User: The target is a rubrerythrin diiron-binding domain-containing protein from Pseudomonadota, and the binder is a 72-residue minibinder.

Target sequence: MSTRLDLSKLTLMDALDLAAVIELEACKRYKQFVEQFGTRGSGDAGAVFQSMVVNENKHCEQLAERRIALFGDKPPRVGLNDIFDVEAPEFGATRWGMSPLRAYRLALSSERKAFAFYDQALPHLTEPDVKALFEELRDEEAEHVAMLEAIIAKLPPSAAIDLEDEDTYPNQPVRDSMEG

Starting binder: SEALRERARRIIRRMRERAKGQATPEELRDVLEHAIRVMFKLGPERFLSPAARAELTRILREELEEYIAELQ

Predicted structure:
């Protein structure tokens, strides 16, 4: 994982604000996957991602509580560009024909990046309550990595069926003249 | 409706290519039914009229069953 910031010089406020960006982006991504896959019972990709939405919301609340307690409404100095490569092809992309396998691989990549952020930030944090929170979040990201790896290893061949259509863009309608 | 049929054939062709003969007929039907729900909810096909959606759905199901029959 790479970042545009020197984590050894990360202020406490910037660390909390970067963590919040990470968790919010994960929450947003997993909500999109829930919408794409829905929930169809135990073991369904939608059900997995729904449980991840619940967990990421909890993390966002924990981070916000500490952030407000320590720094109030002081504006953030960091954002998405400081921790994510927003120009990478997979960033923010939502495609209706995405396979469960592809979604799990994107989630795995995201969870690994989050783990690396927390793990690399921890030696530089001095405030005990924030350090304990980051340790908790790092350990939970590691659990998510292991869970996603296990899911991917057991997927049936049909989970790899990606119906992506490069000729159709998300913002372009199918033309109504085709209906006859 | 020829454009809708061409669209359906492209989707089923991708399914055939990606399944690599390793999915059961039941699995293929499940994938298609899921795709139909998502395409009219989130895809560019969400702008189609109800009649066009019904026609595309019918064609997709016909094309899939033809593919499944070839697997015999």
């Amino acid at each position: 994982m790479s970042t545009r910031l020197d984590l050894s010089k990360l202020t406490l406020m910037d660390a909390l604000d970067l963590a919040a960006v990470i968790e919010l982006e994960a929450c947003k991504r997993y909500k999109q996957f829930v919408e794409q896959f829905g929930t169809r019972g135990s073991g369904d990709a939608g059900a997995v991602f729904q449980s991840m939405v619940v967990n990421e919301n909890k993390h966002c609340e924990q981070l916000a509580e500490r952030r407000i307690a320590l720094f109030g409404d002081k504006p953030p100095r960091v954002g998405l560009n400081d921790i994510f490569d927003v120009e990478a092809p997979e960033f923010g992309a939502t495609r209706w024909g995405m396979s469960p396998l592809r979604a799990y691989r994107l989630a795995l990549s995201s969870e690994r990046k989050a783990f690396a952020f927390y793990d690399q930030a921890l030696p530089h944090l001095t405030e005990p309550d924030v350090k304990a929170l980051f340790e908790e979040l790092r350990d939970e990201e590691a659990e998510h990595v292991a869970m996603l790896e296990a899911i991917i290893a057991k997927l049936p061949p049909s989970a790899a069926i990606d119906l992506e259509d490069e000729d159709t863009y998300p913002n372009q309608p199918v033309r109504d003249s085709m209906e006859g | 409706s020829e454009a809708l049929r061409e669209r359906a054939r492209r989707i089923i062709r991708r399914m055939r290519e990606r399944a690599k003969g390793q999915a059961t007929p039941e699995e293929l039907r499940d994938v298609l039914e899921h795709a139909i729900r998502v395409m009219f909810k989130l895809g560019p096909e969400r702008f189609l009229s109800p009649a066009a959606r019904a026609e595309l759905t019918r064609i997709l199901r016909e094309e899939l069953e033809e593919y499944i029959a070839e697997l015999q």

Where does the binder sit?

Model: The site combines target residues around E35 to R40, a loop carrying W96, and a long, acidic stretch running from P157 toward the C-terminus. Binder helix 1 lies along target I161 to D165, helix 2 meets target Q36 and W96, and the following loop reaches target P173 and V174. Every structure here is computed, and every verdict on binding is a prediction drawn from the modeled interface, not a measurement.

User: With the starting binder as the baseline, what does A23G/L28M/L48K do?

Model: Binder A23 and L28 only graze target I161, with A23 also near S158, while binder L48 rests on target V174. The predicted effect is negative. No reliable pose emerges, so the cause is unclear, though lysine may be a poor partner for that valine.

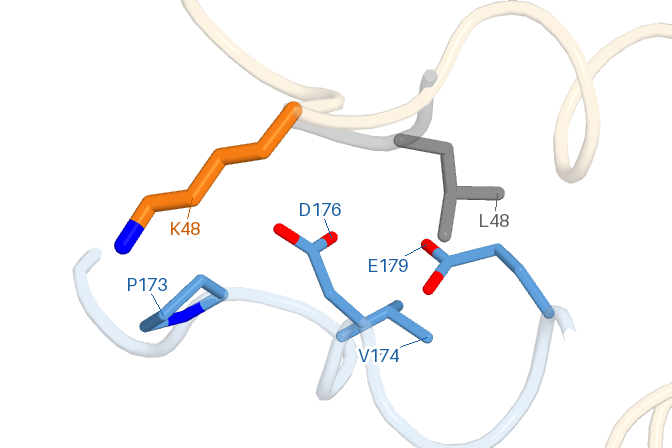
L48K overlaid on the earlier pose near target P173, V174 and D176, with the old side chain gray, the new one orange and target residues blue. Throughout, dashed lines are the polar contacts of just the one model drawn; only those that persist from model to model count as bonds in the text.

User: What about R18Q alone?

Model: R18, in binder helix 1, lies against target I161. The mutation is predicted to boost binding, and this mutant becomes the baseline. Glutamine keeps that contact and hydrogen-bonds to the backbone of target D162, as binder R14 now does too. The shorter amide probably fits this exposed backbone better.

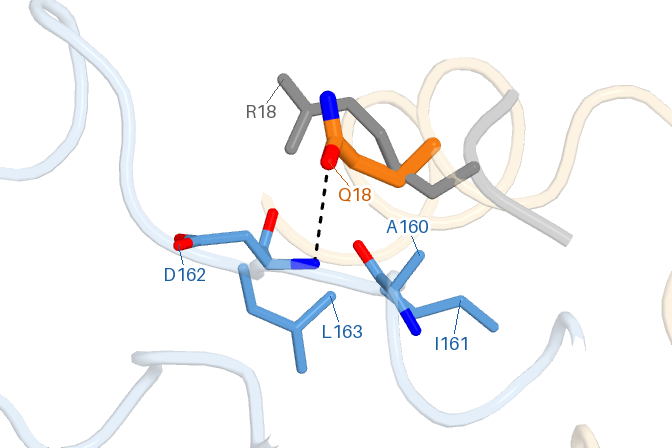
R18Q beside target I161, D162 and L163.

User: How does R14L/V38M/K41R fare?

Model: Binder R14 bonds to the target backbone at D162 and E164, V38 sits on target Q36 and W96, and K41 brushes target E35. This mutant is predicted to diminish binding. M38 keeps the same partners and R41 bonds to the E35 backbone, but L14 touches only target L163, and binder Q18 loses its backbone bond. Leucine's inability to replace arginine's hydrogen bonds is a plausible cause.

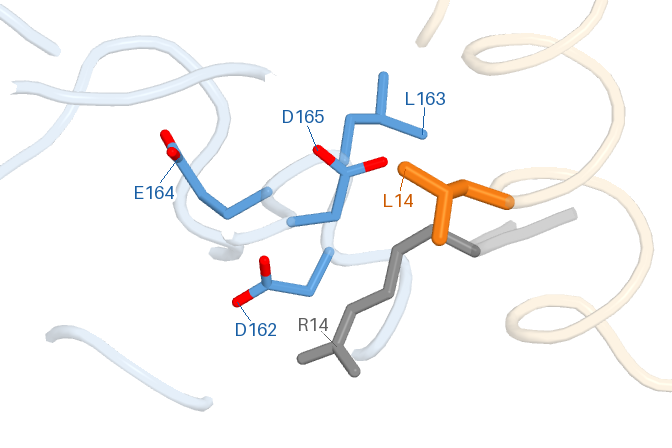
R14L along target D162 to D165.

User: And M39L/P44V/E45M?

Model: Binder M39 leans on target W96. In the binder's loop, P44 touches target Y169 and E45 hydrogen-bonds to it. Here the predicted effect is negative. L39 still meets W96, but neither new loop residue holds a steady contact, suggesting a less securely anchored loop.

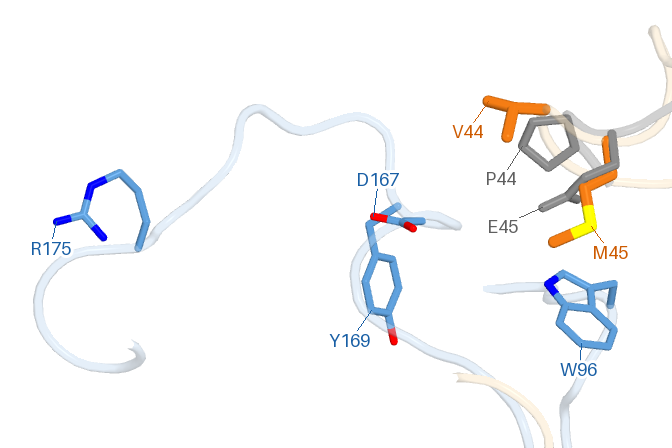
P44V/E45M with target W96, D167, Y169 and R175.

User: What happens with A3E/Q18L/P44I?

Model: Binder A3 has no lasting contact, Q18 bonds to the backbone of target D162, and P44 touches target Y169. The combination is predicted to diminish binding sharply, and no dependable pose results. Losing the amide or proline's rigidity could matter, but the mutations cannot be separated.

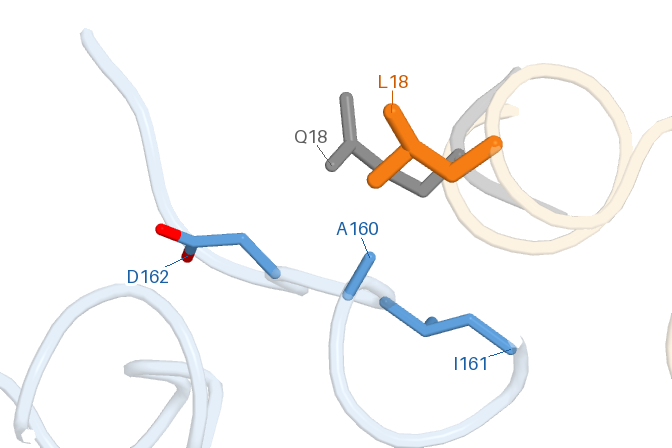
Q18L beside target A160, I161 and D162.

User: What does V38A do by itself?

Model: V38, in binder helix 2, contacts target Q36 and W96. Predicted binding is essentially unchanged, and the baseline keeps valine. Alanine reaches the same residues, although binder H34 loses its bond to the Q36 backbone. The position apparently tolerates a small side chain.

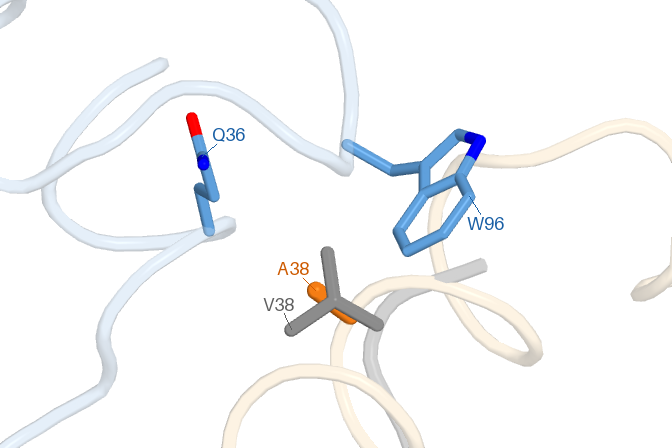
V38A next to target Q36 and W96.

User: How about L4R/I11V/V38M?

Model: Binder L4 makes no steady contact, I11 touches target W96, and V38 meets both W96 and Q36. The predicted effect is positive, so all three mutations enter the baseline. R4 remains unengaged, V11 grazes target L163, and M38 keeps valine's partners. Flexible methionine may settle well against tryptophan, but the contacts do not explain the gain, and V38M also appears in a losing mutant.

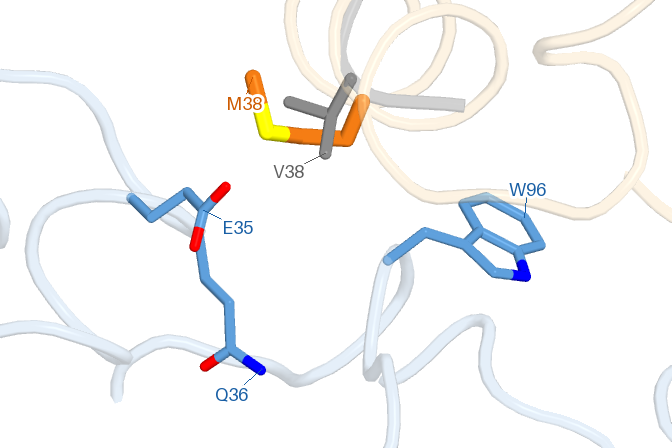
V38M with target E35, Q36 and W96.

User: And E27D alone?

Model: E27, early in binder helix 2, lies against target S158. The predicted effect is neutral, and the baseline retains glutamate. Aspartate has the same charge and partner, which probably explains why shortening the side chain matters little.

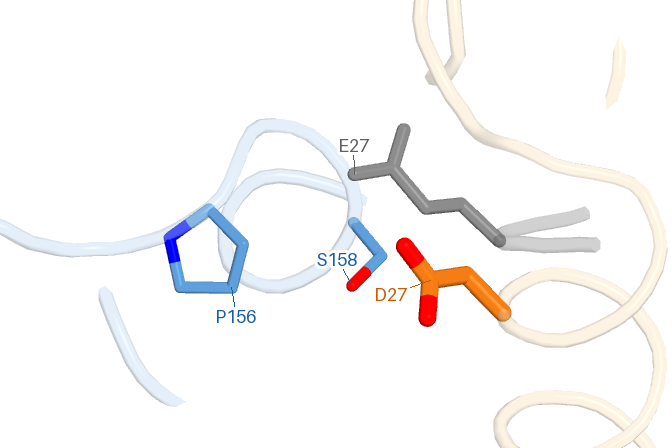
E27D near target P156 and S158.

User: What follows from A19L/Q22N/P44L?

Model: Binder A19 sits against target I161, Q22 against target P157, and P44 against target W96 and T168. The predicted effect is strongly negative. Without a trustworthy pose, the reasons are guesses: leucine may crowd I161, or the loop may need proline to hold its shape.

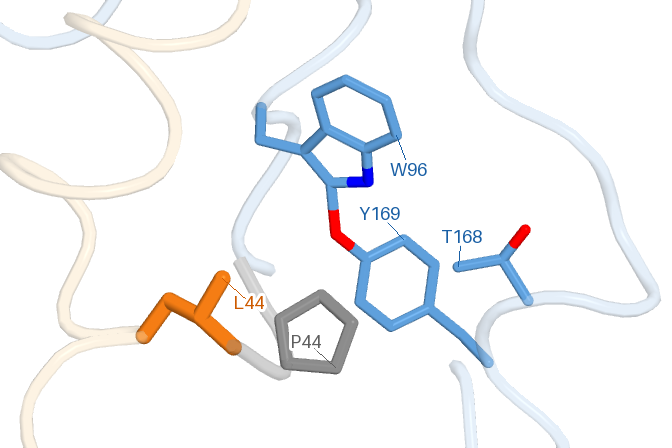
P44L overlaid on the earlier pose, with target W96, T168 and Y169.

User: What about M15L/E27D/L42K?

Model: Binder M15 contacts target L163, E27 meets target S158, and L42, just past helix 2, rests on target E35 and Q36. Together the mutations are predicted to boost binding, and they join the baseline. L15 keeps its partner, and D27 now hydrogen-bonds to S158. K42 bonds to target Q36 and T94, including the T94 backbone, while lying along R95 and W96. Lysine seems suited to this spot, offering a carbon chain for packing and an amine for nearby oxygens, though its share of the gain is not isolated.

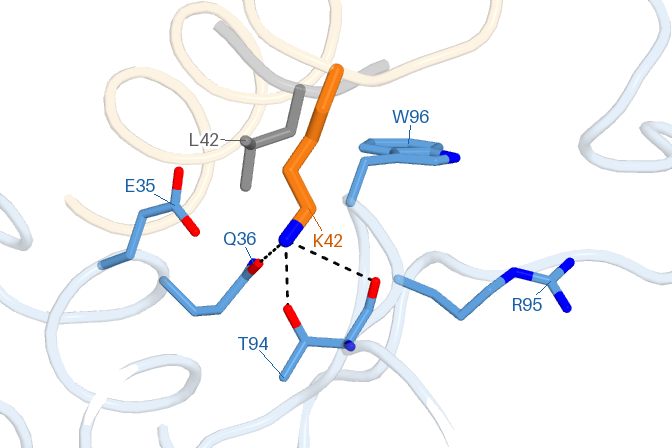
L42K among target E35, Q36, T94, R95 and W96.

User: How does V11I/M38P/K42L compare?

Model: Binder V11 grazes target L163, M38 covers target Q36 and W96, and K42 bonds to target Q36 and T94. This mutant is predicted to diminish binding. I11 makes only faint contact, P38 keeps methionine's partners, and L42 touches target E35, Q36 and W96 without hydrogen bonds. Those missing bonds probably cost something, and proline may also strain helix 2.

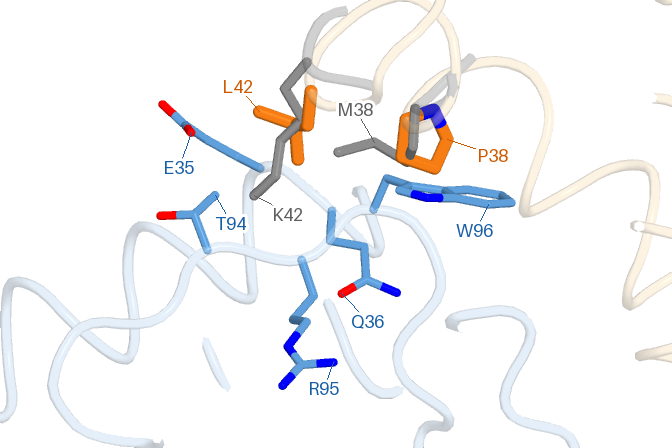
M38P/K42L with target E35, Q36, T94 and W96.

User: And A35V/M38E/F47L?

Model: Binder A35 skims target W96 and L163, M38 lies on target Q36 and W96, and F47 spans target P173 and R175. The predicted effect is negative. V35 makes fuller contact and E38 keeps the same neighbors, but L47 no longer reaches R175. A charge against tryptophan, or the loss of phenylalanine's broad ring, may outweigh the added packing.

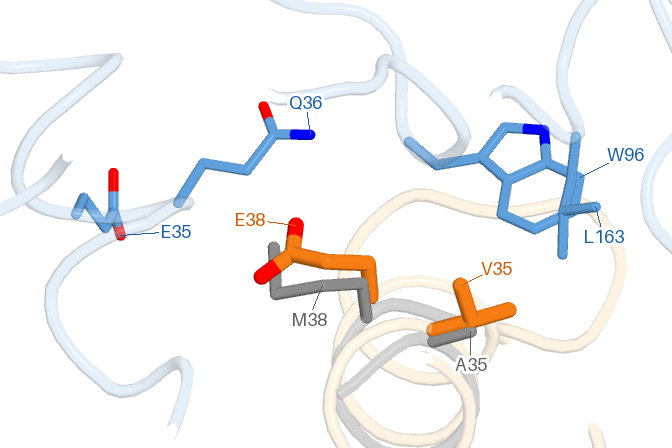
A35V/M38E near target Q36, W96 and L163.

User: What does V11I/K42Y/F47D do?

Model: Binder V11 is lightly against target L163, K42 links target Q36 and T94, and F47 rests on target P173 and R175. These mutations are predicted to diminish binding. I11 stays marginal, Y42 trades lysine's bonds for a bond to target E35, and D47 disengages. Binder P44 also loses its backbone bond to target V174. Aspartate is probably a poor substitute for a ring against proline.

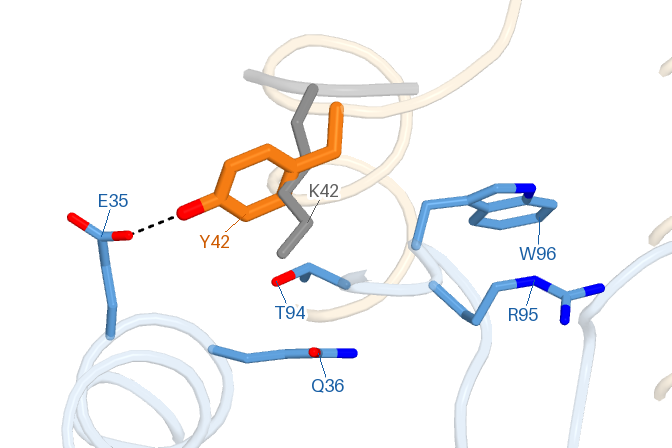
K42Y with target E35, Q36, T94 and W96.

User: What is the prediction for H34Q/K41D/L48E?

Model: Binder H34 bonds to the backbone of target Q36 and touches F37 and R40. Binder K41 forms a salt bridge with target E35, and L48 lies along target V174 to D176. The predicted effect is large and negative. The pose shifts, and although Q34 retains the backbone bond, D41 and E48 have no stable partners. Repulsion from target E35 and D176 is a likely contributor.

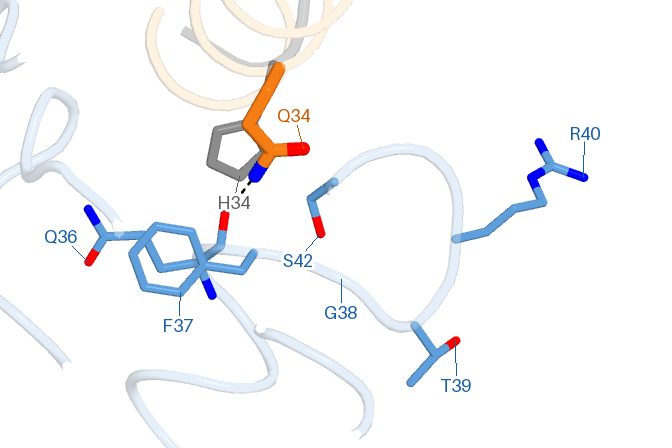
H34Q beside target Q36, F37 and R40.

User: And for R14F/R46F/S49P?

Model: Binder R14 bonds to the target backbone at D162 and E164, R46 brushes target P170 and P173, and S49 hydrogen-bonds to target D176. The set is predicted to diminish binding greatly. No clear pose is available, but phenylalanine's ring cannot replace arginine's hydrogen bonds, and proline lacks serine's hydroxyl and backbone NH, so either could contribute.

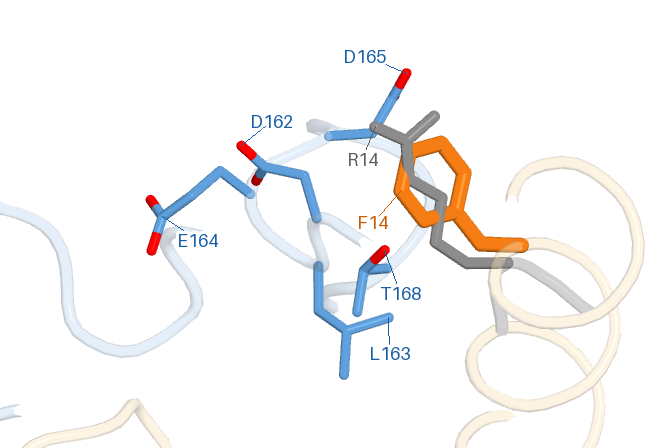
R14F with target D162, L163, E164 and D165.

User: How does R7M/R14Q/R37K turn out?

Model: Binder R7 pairs with target D165, R14 holds the target backbone at D162 and E164, and R37 bonds to the backbone of target T39. A strongly negative effect is predicted. In a shifted pose, M7 touches target Y169, Q14 touches target L163 and T168, and K37 has no steady partner. Binder L15 and Q18 lose contacts too, suggesting that the arginines help align helix 1 with the acidic stretch.

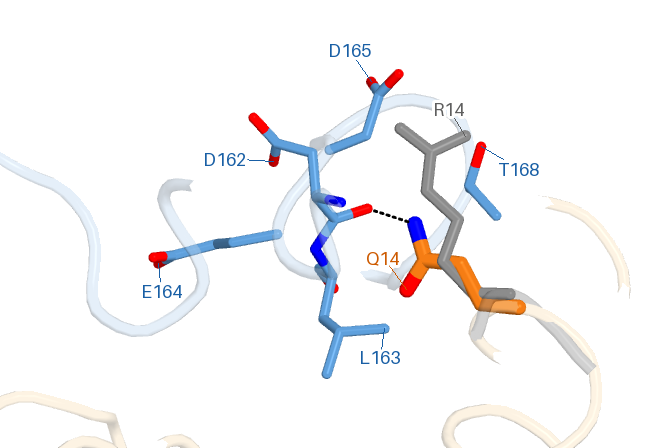
R14Q near target D162, L163, E164 and T168.

User: What about H34W/L48Y/A52R?

Model: Binder H34 engages target Q36, F37 and R40, L48 follows target V174 to D176, and A52, in helix 3, just reaches D176. The predicted effect is negative. Yet W34 adds target G97, Y48 bonds to D176, and R52 bonds to the backbone of the target's tail. Binder R7 loses its salt bridge and D27 its hydrogen bond, so the bulkier residues may gain local contacts at the expense of the overall fit.

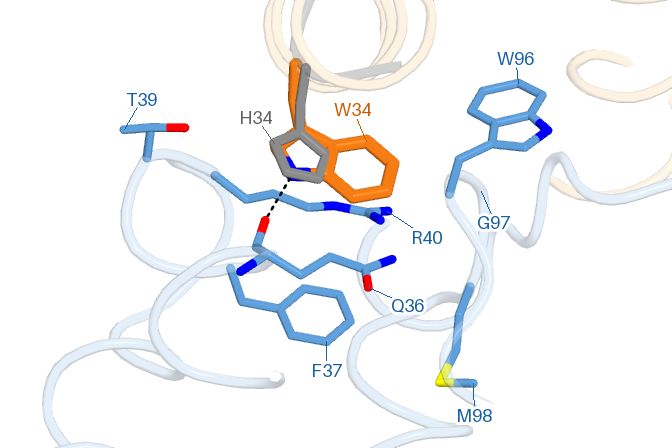
H34W among target Q36, F37, R40 and G97.

User: And D27E/K42Y/F47D?

Model: Binder D27 hydrogen-bonds to target S158, K42 bonds to target Q36 and T94, and F47 covers target P173 and R175. This mutant is predicted to diminish binding severely. E27 touches S158 without the bond, Y42 bonds to target E35 instead, and D47 lets go. The drop exceeds that of V11I/K42Y/F47D, hinting that aspartate at binder position 27 helps here, although the mutants also differ at position 11.

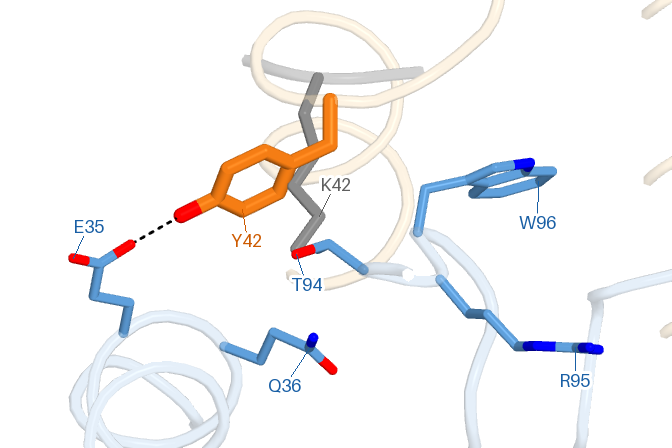
K42Y beside target E35, Q36, T94 and R95.

User: Which design comes out best, and what does this target want from a binder?

Model: The best is the baseline carrying L4R/I11V/M15L/R18Q/E27D/V38M/L42K, which is predicted to bind far better than the starting design.

Final binder: SEARRERARRVIRRLREQAKGQATPEDLRDVLEHAIRMMFKKGPERFLSPAARAELTRILREELEEYIAELQ

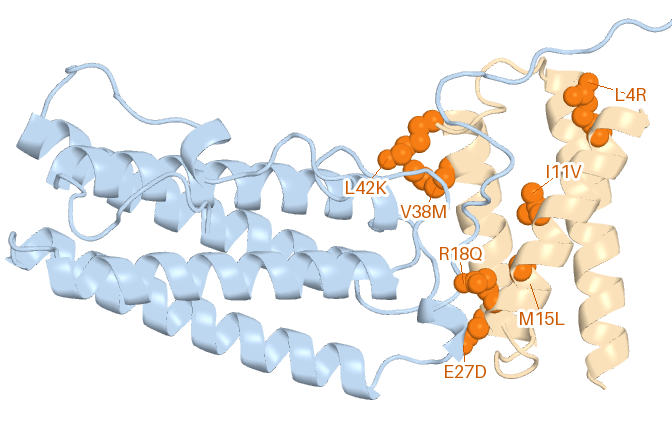
The final complex, with the target pale blue, the binder pale orange and side chains that differ from the start as orange spheres.

Along helix 1, the predictions favor hydrogen-bond donors facing the target's acidic stretch: binder R14 and Q18 for its backbone, and R7 for target D165. Only Q18 has its benefit isolated by a single mutation. Nonpolar binder residues L15, A19 and V31 cover target L163 and I161.

Around helix 2, they favor D27 beside target S158, H34 at the backbone of target Q36, a positive K41 opposite target E35, and K42 linking target Q36 and T94. Binder positions 38 and 39 suit nonpolar side chains against target W96, with some freedom of size at 38. In the following loop, they favor rigid P44, hydrophobic F47 and L48 along target P173 to R175, and S49 bonding to target D176.

The predictions argue against acids at binder positions 38, 41, 47 and 48, proline at 38 or 49, and replacing R14, K42 or P44, though each warning comes from combined mutations. They also give no reason to add bulk for new contacts when established ones are lost elsewhere.